# Side-chain swaps in a minibinder against a PqqD family protein

The target is a PqqD family protein from Campylobacterota, possibly a single domain of it.

Target sequence: MLLNEMIIDENNMAFIPSLGTSYQLNKTAREIIDLLKQGKTKDEIVKIITDETGANWRDVYIDVEDFFQKLKVYGLIQ

Starting minibinder: MSYEELIRRFFAVLSQFEDELEREFKEAEERERKRSGEINAFIYEYRIPDEDEELRELARKIKERSQ

All structures and binding effects described here are computed, and none is measured.

## Design 1: F11->H

The binder swap F11->H ranks far lower than the parent, meaning the best design so far, here the starting sequence. F11, in the binder's first helix, lies against target I7, D9, M13, A14 and F15, whereas histidine only grazes them. This largely nonpolar patch probably suits a phenyl ring better than a smaller, polar one.

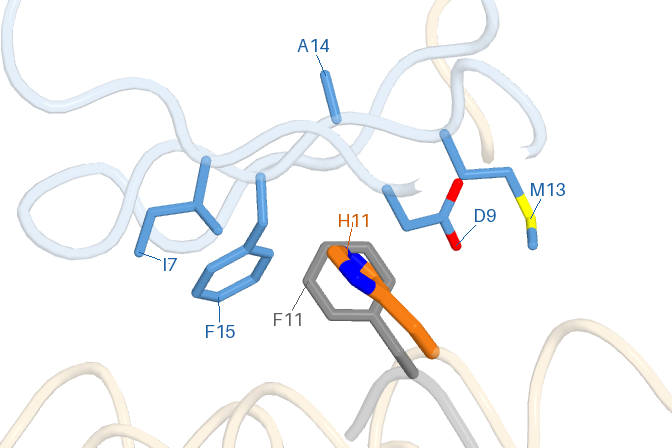
F11->H beside target I7, D9, M13, A14 and F15, with the old side chain in gray, the new one in orange and target residues in blue. Each close-up shows one of several predicted models, with close polar atoms joined by dashes; the description keeps to bonds found in a majority of the models.

## Design 2: E38->N/N40->L

With E38->N/N40->L, the binder is predicted to bind better, and this design becomes the parent. Both positions lie in the loop before the binder's strand. L40 keeps the backbone hydrogen bond to target N26 and adds packing against target V60 and D63. N38 hardly reaches the target, but it removes a negative charge near target D63. Added burial and reduced repulsion are both plausible, and the swaps are not tested separately.

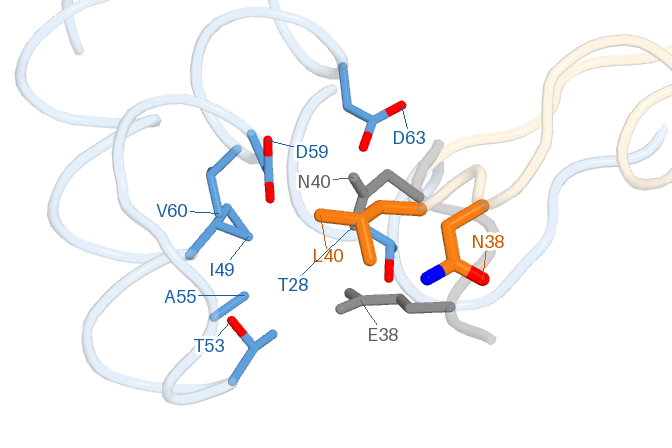
E38->N/N40->L with nearby target residues, including A55, V60 and D63.

## Design 3: E18->L

E18->L is predicted to be neutral and is not kept. In the binder's first helix, a hydrogen bond to target N11 gives way to nonpolar contact with target N11 and M13. The two interactions appear to be worth about the same.

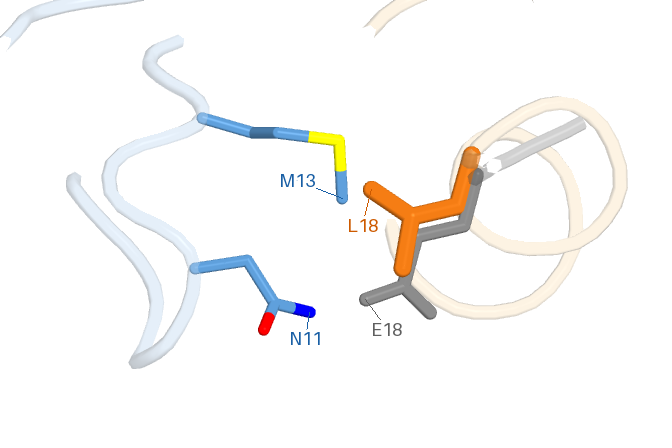
E18->L next to target N11 and M13.

## Design 4: F10->L

F10->L ranks level with the parent, which stays in place. Leucine rests against target F15 just as the phenylalanine does, so this first-helix position does not seem to require an aromatic ring.

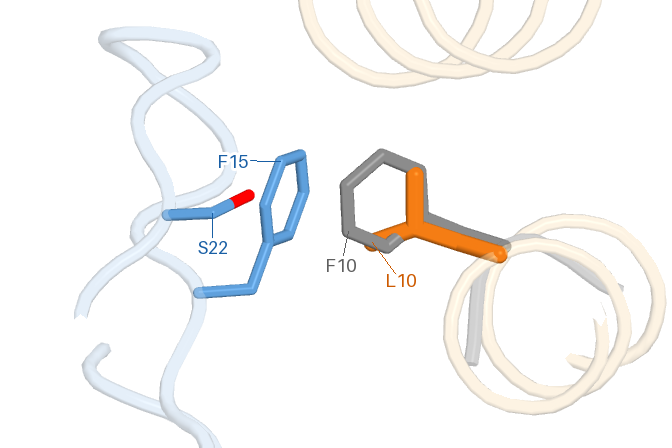
F10->L with target F15 and S22.

## Design 5: A41->I/F42->W

The modelled interface deteriorates sharply with A41->I/F42->W. Binder A41, just before the strand, sits against target T28, A29 and F67, and isoleucine extends to I32, D63 and V64 as well. W42 retains the backbone pairing with target N26 and adds contact with Q24 and N26. Meanwhile, binder L40 loses target V60, and binder F25 loses target L25 and N26. Crowding may displace the neighbors, although neither swap can be blamed alone.

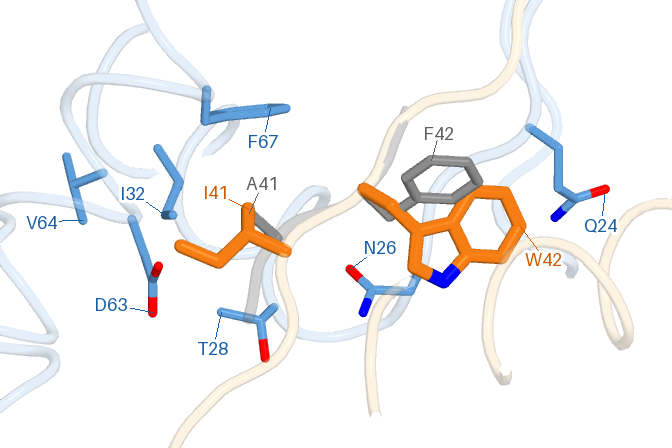
A41->I/F42->W among target Q24, N26, T28, I32, D63, V64 and F67.

## Design 6: F10->A

F10->A is predicted to bind far more weakly. Alanine still touches target F15, so the contacts alone explain little. Since leucine is tolerated here, the likely requirement is enough nonpolar bulk to cover F15 or to support the binder's own helix packing.

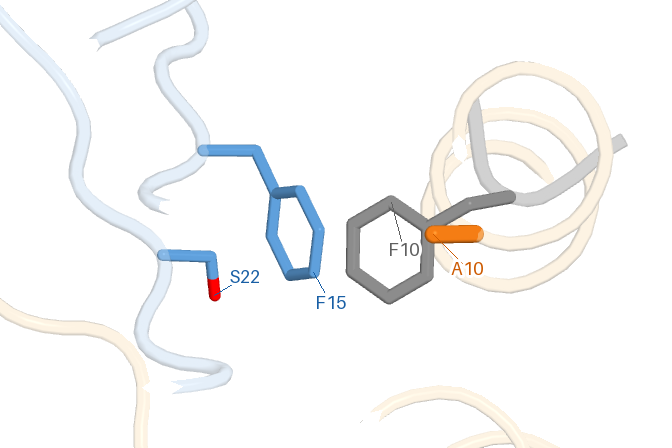
F10->A near target F15 and S22.

## Design 7: F10->I/I43->M

The pair F10->I/I43->M ranks far below the parent. I10 remains against target F15. In the binder's strand, M43 keeps the isoleucine's contacts with target Y23, L25, F67, K70 and Y74 and also reaches L71. A beta-branched residue may fit the helix poorly, or a flexible methionine may fit the pocket poorly; the result does not distinguish them.

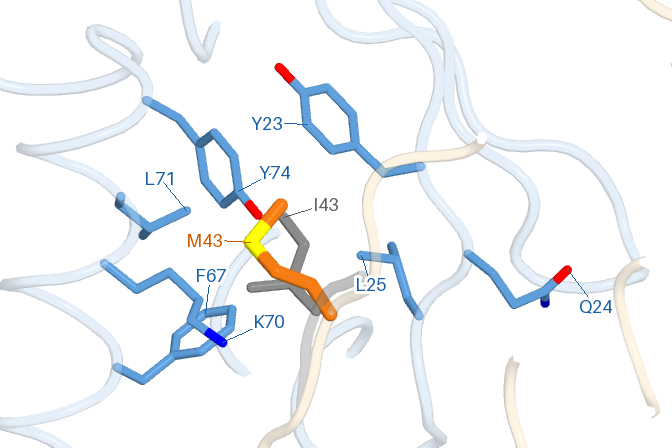
I43->M among target Y23, Q24, L25, F67, K70, L71 and Y74.

## Design 8: F11->N/E45->T

F11->N/E45->T is predicted to be strongly deleterious. Binder N11 touches only target D9, giving up I7, M13 and F15. In the strand, T45 preserves contact with target Y23 and Y74 and adds a hydrogen bond to the target S22 backbone. The uncovered nonpolar patch is the likelier cause, given the histidine result at position 11, though the effect of T45 alone is unknown.

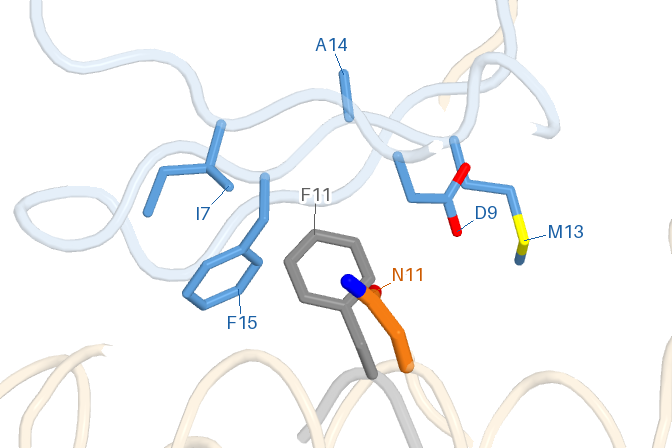
F11->N facing target I7, D9, M13, A14 and F15.

## Design 9: K63->N

Predicted binding is essentially unchanged by K63->N, and the swap is dropped. The lysine, in the binder's second helix, leans on target S18, while asparagine hydrogen bonds to the backbone of target P17 and S18. Such bonds may gain little over those this loop can make with water.

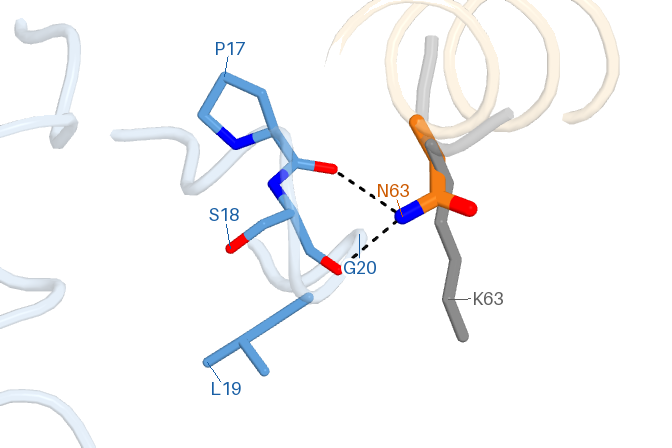
K63->N beside target P17, S18, L19 and G20.

## Design 10: F25->A

F25->A ranks about the same as the parent and is not carried forward. The ring, on the binder's first helix, spans target Q24, L25 and N26, whereas alanine meets only Q24. Binder E18 picks up contact with target N11 and M13, so the ring either contributes little or its loss is offset.

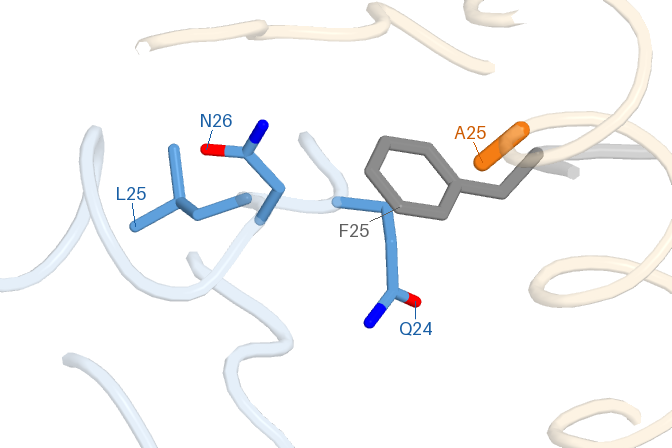
F25->A with target Q24, L25 and N26.

## Design 11: F25->Y

The binder is predicted to bind worse with F25->Y. Tyrosine also touches only target Q24, and the hydrogen bond from binder E29 to target N26 disappears. Because alanine gives up the same packing without penalty, a more plausible cause is that the added hydroxyl is hard to accommodate and disturbs its surroundings.

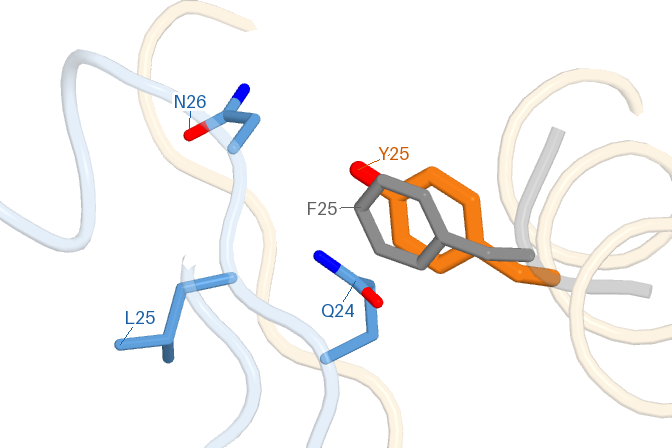
F25->Y with target Q24, L25 and N26.

## Design 12: A41->S

A41->S has a neutral predicted effect, so the parent retains alanine. Serine keeps the contacts with target T28, A29 and F67 and hydrogen bonds to target D63 through both side chain and backbone. A small hydroxyl appears to fit, with its bonding perhaps only repaying the cost of burial.

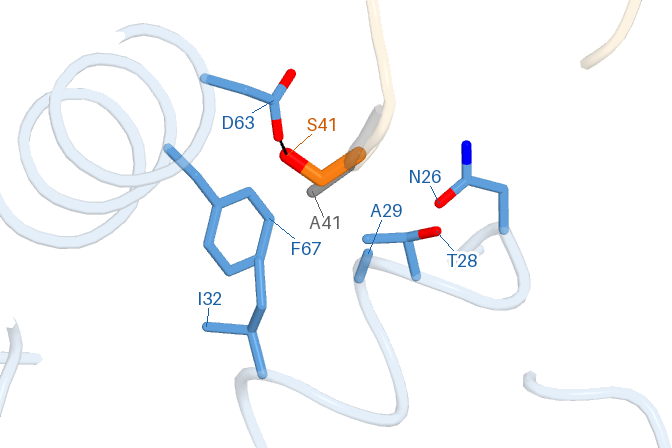
A41->S among target N26, T28, A29, I32, D63 and F67.

## Design 13: L40->M

L40->M ranks alongside the parent without replacing it. Methionine holds the leucine's contacts, reaches target T53 and adds a backbone hydrogen bond to target D63, while binder Y46 loses its side-chain contacts with target Y23 and Q24. Either nonpolar residue seems adequate against target V60.

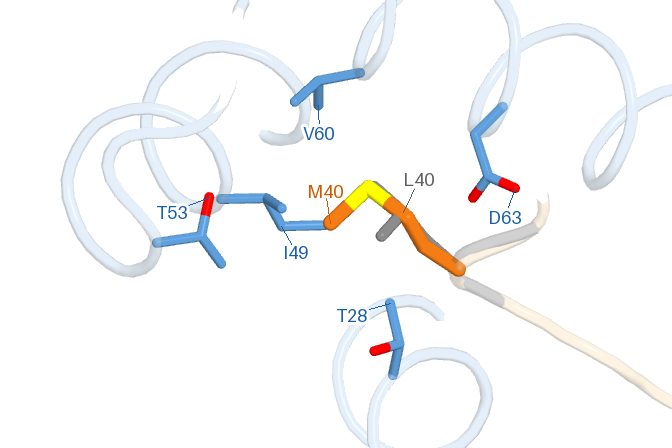
L40->M near target T28, I49, T53, V60 and D63.

## Design 14: A41->H

A41->H is predicted to bind much worse. Histidine adds target I32 and D63 to the alanine's contacts, and binder L40 again loses target V60. With serine tolerated, this single swap suggests that the site is too tight for a ring, even one that touches more of the target.

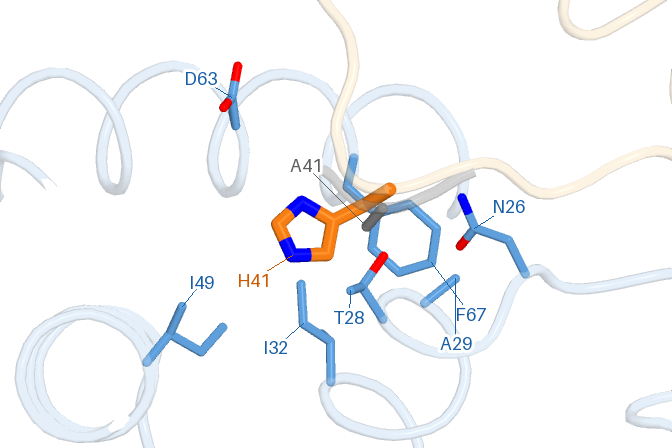
A41->H among target N26, T28, A29, I32, I49, D63 and F67.

## Design 15: Y46->H

The modelled interface improves with Y46->H, which enters the parent. Just past the binder's strand, both residues pair with the target S22 backbone and contact target Y23 and Q24. Histidine also packs against target M13 and S22 and hydrogen bonds to S22 and the Q24 backbone, replacing the tyrosine's bond to Q24. Binder L40 and A41 gain backbone bonds to target D63. The compact polar ring probably fits the target's strand edge more closely.

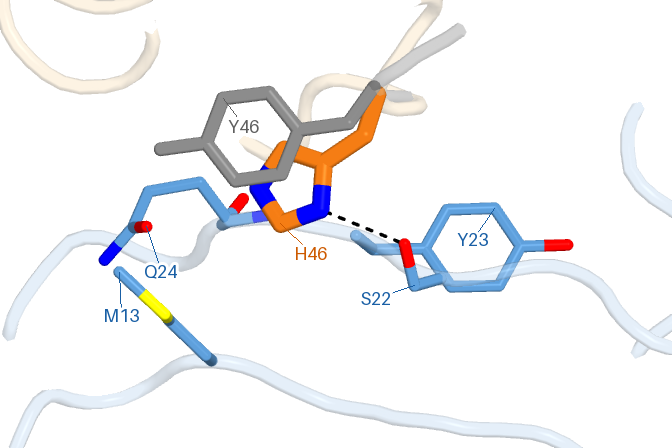
Y46->H beside target M13, S22, Y23 and Q24.

## Design 16: A41->L/I43->L

A41->L/I43->L ranks far lower. L41 reaches target I32, D63 and V64 but forfeits the backbone hydrogen bond to D63. L43 stays against target Y23, L25, F67 and Y74 while losing K70. The result matches the other enlargements of position 41, though a cost from L43 cannot be excluded.

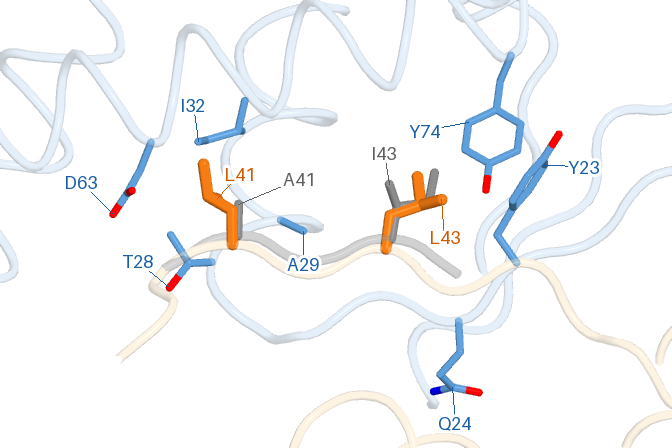
A41->L/I43->L with target Y23, Q24, T28, A29, I32, D63 and Y74.

## Design 17: F10->L/E32->Q

Weaker binding is predicted for F10->L/E32->Q. Binder L10 keeps target F15 but loses the contact with S22 that phenylalanine makes in this parent. Q32, in the first helix, cannot form the glutamate's salt bridge to target K70. F10->L alone is neutral in design 4, which points toward the lost charge, although the parent has changed since then.

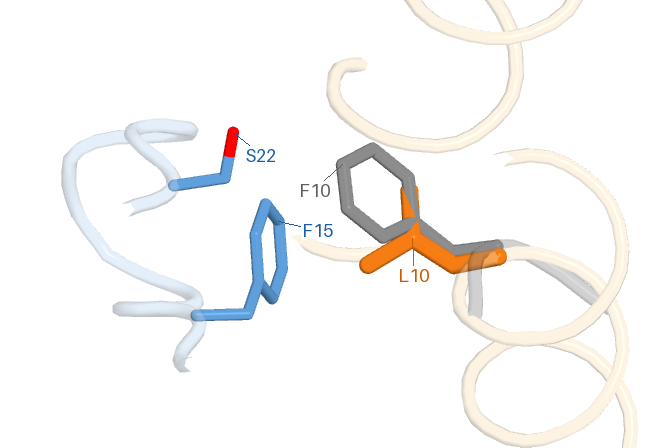
F10->L next to target F15 and S22.

## Design 18: I39->R

I39->R is predicted to bind more tightly and becomes the parent. The isoleucine, in the binder's loop, only brushes target D63, whereas arginine forms salt bridges with D63 and D66. Its long, positively charged side chain plausibly complements this acidic face of the target helix. Among other shifts, binder E22 gains a hydrogen bond to target Q24, and binder E29 loses its bond to target N26.

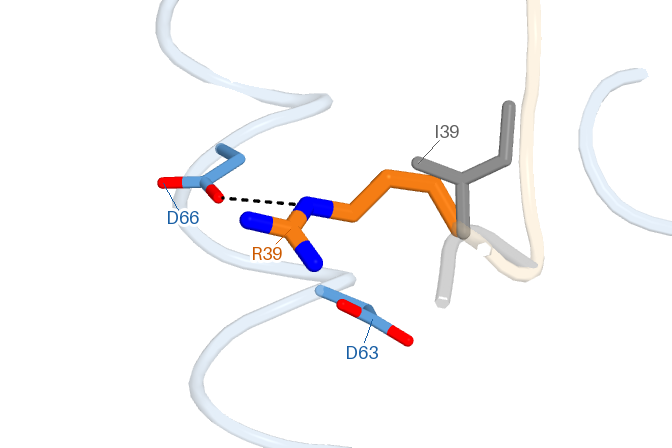
I39->R facing target D63 and D66.

## Design 19: I43->V

I43->V leaves the ranking about where it is and is not adopted. Valine maintains the contacts with target Y23, L25, F67 and Y74 and also touches K70. Both residues are nonpolar and beta-branched, a shape suited to strands, and the extra carbon of isoleucine appears dispensable.

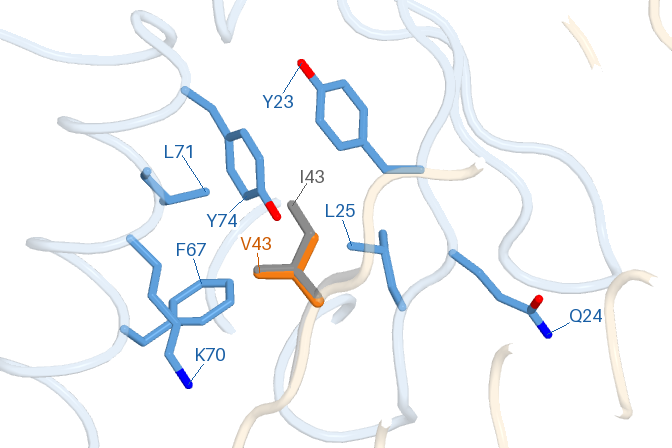
I43->V among target Y23, Q24, L25, F67, K70, L71 and Y74.

## The best design

Design 18 is the best overall, carrying E38->N/I39->R/N40->L/Y46->H. It ranks far higher than the starting sequence, and its interface is predicted with confidence.

Final sequence: MSYEELIRRFFAVLSQFEDELEREFKEAEERERKRSGNRLAFIYEHRIPDEDEELRELARKIKERSQ

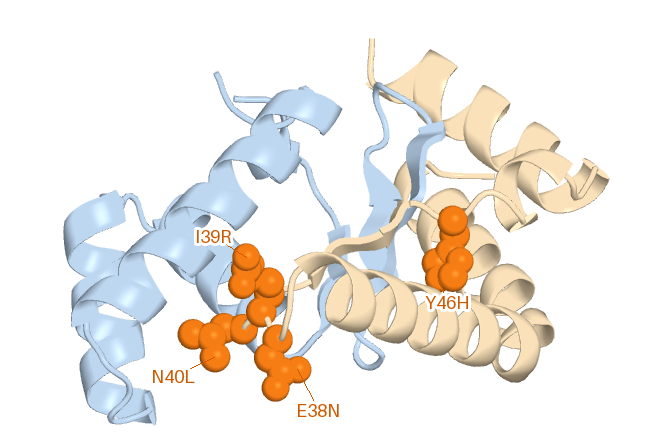
The final complex, with the target in pale blue, the binder in pale orange and side chains that differ from the start as orange spheres.

## What the target favors

The predictions favor a binder that pairs its backbone with the target's strand, through binder positions 42, 44 and 46 against target N26, Q24 and S22, and covers the nonpolar surfaces on either side. On one side, binder position 11 favors phenylalanine over target I7, M13 and F15, and position 10 needs a substantial nonpolar residue such as phenylalanine or leucine. On the other, isoleucine or valine at position 43 fits among target Y23, L25, F67 and Y74.

Around the strand, the models prefer arginine at binder position 39 opposite target D63 and D66, leucine or methionine at 40 against target V60, alanine or serine at 41, and histidine at 46. Glutamate at 32 may be worth retaining, although its salt bridge to target K70 is not evident in the final model. Binder positions 18 and 63 accept the alternatives tried.

The predictions argue against bulk at binder position 41, polar residues at 11, alanine at 10 and tyrosine at 25. Extra contacts alone are a poor guide, since the larger residues at 41 touch more of the target, yet every design carrying one ranks far lower.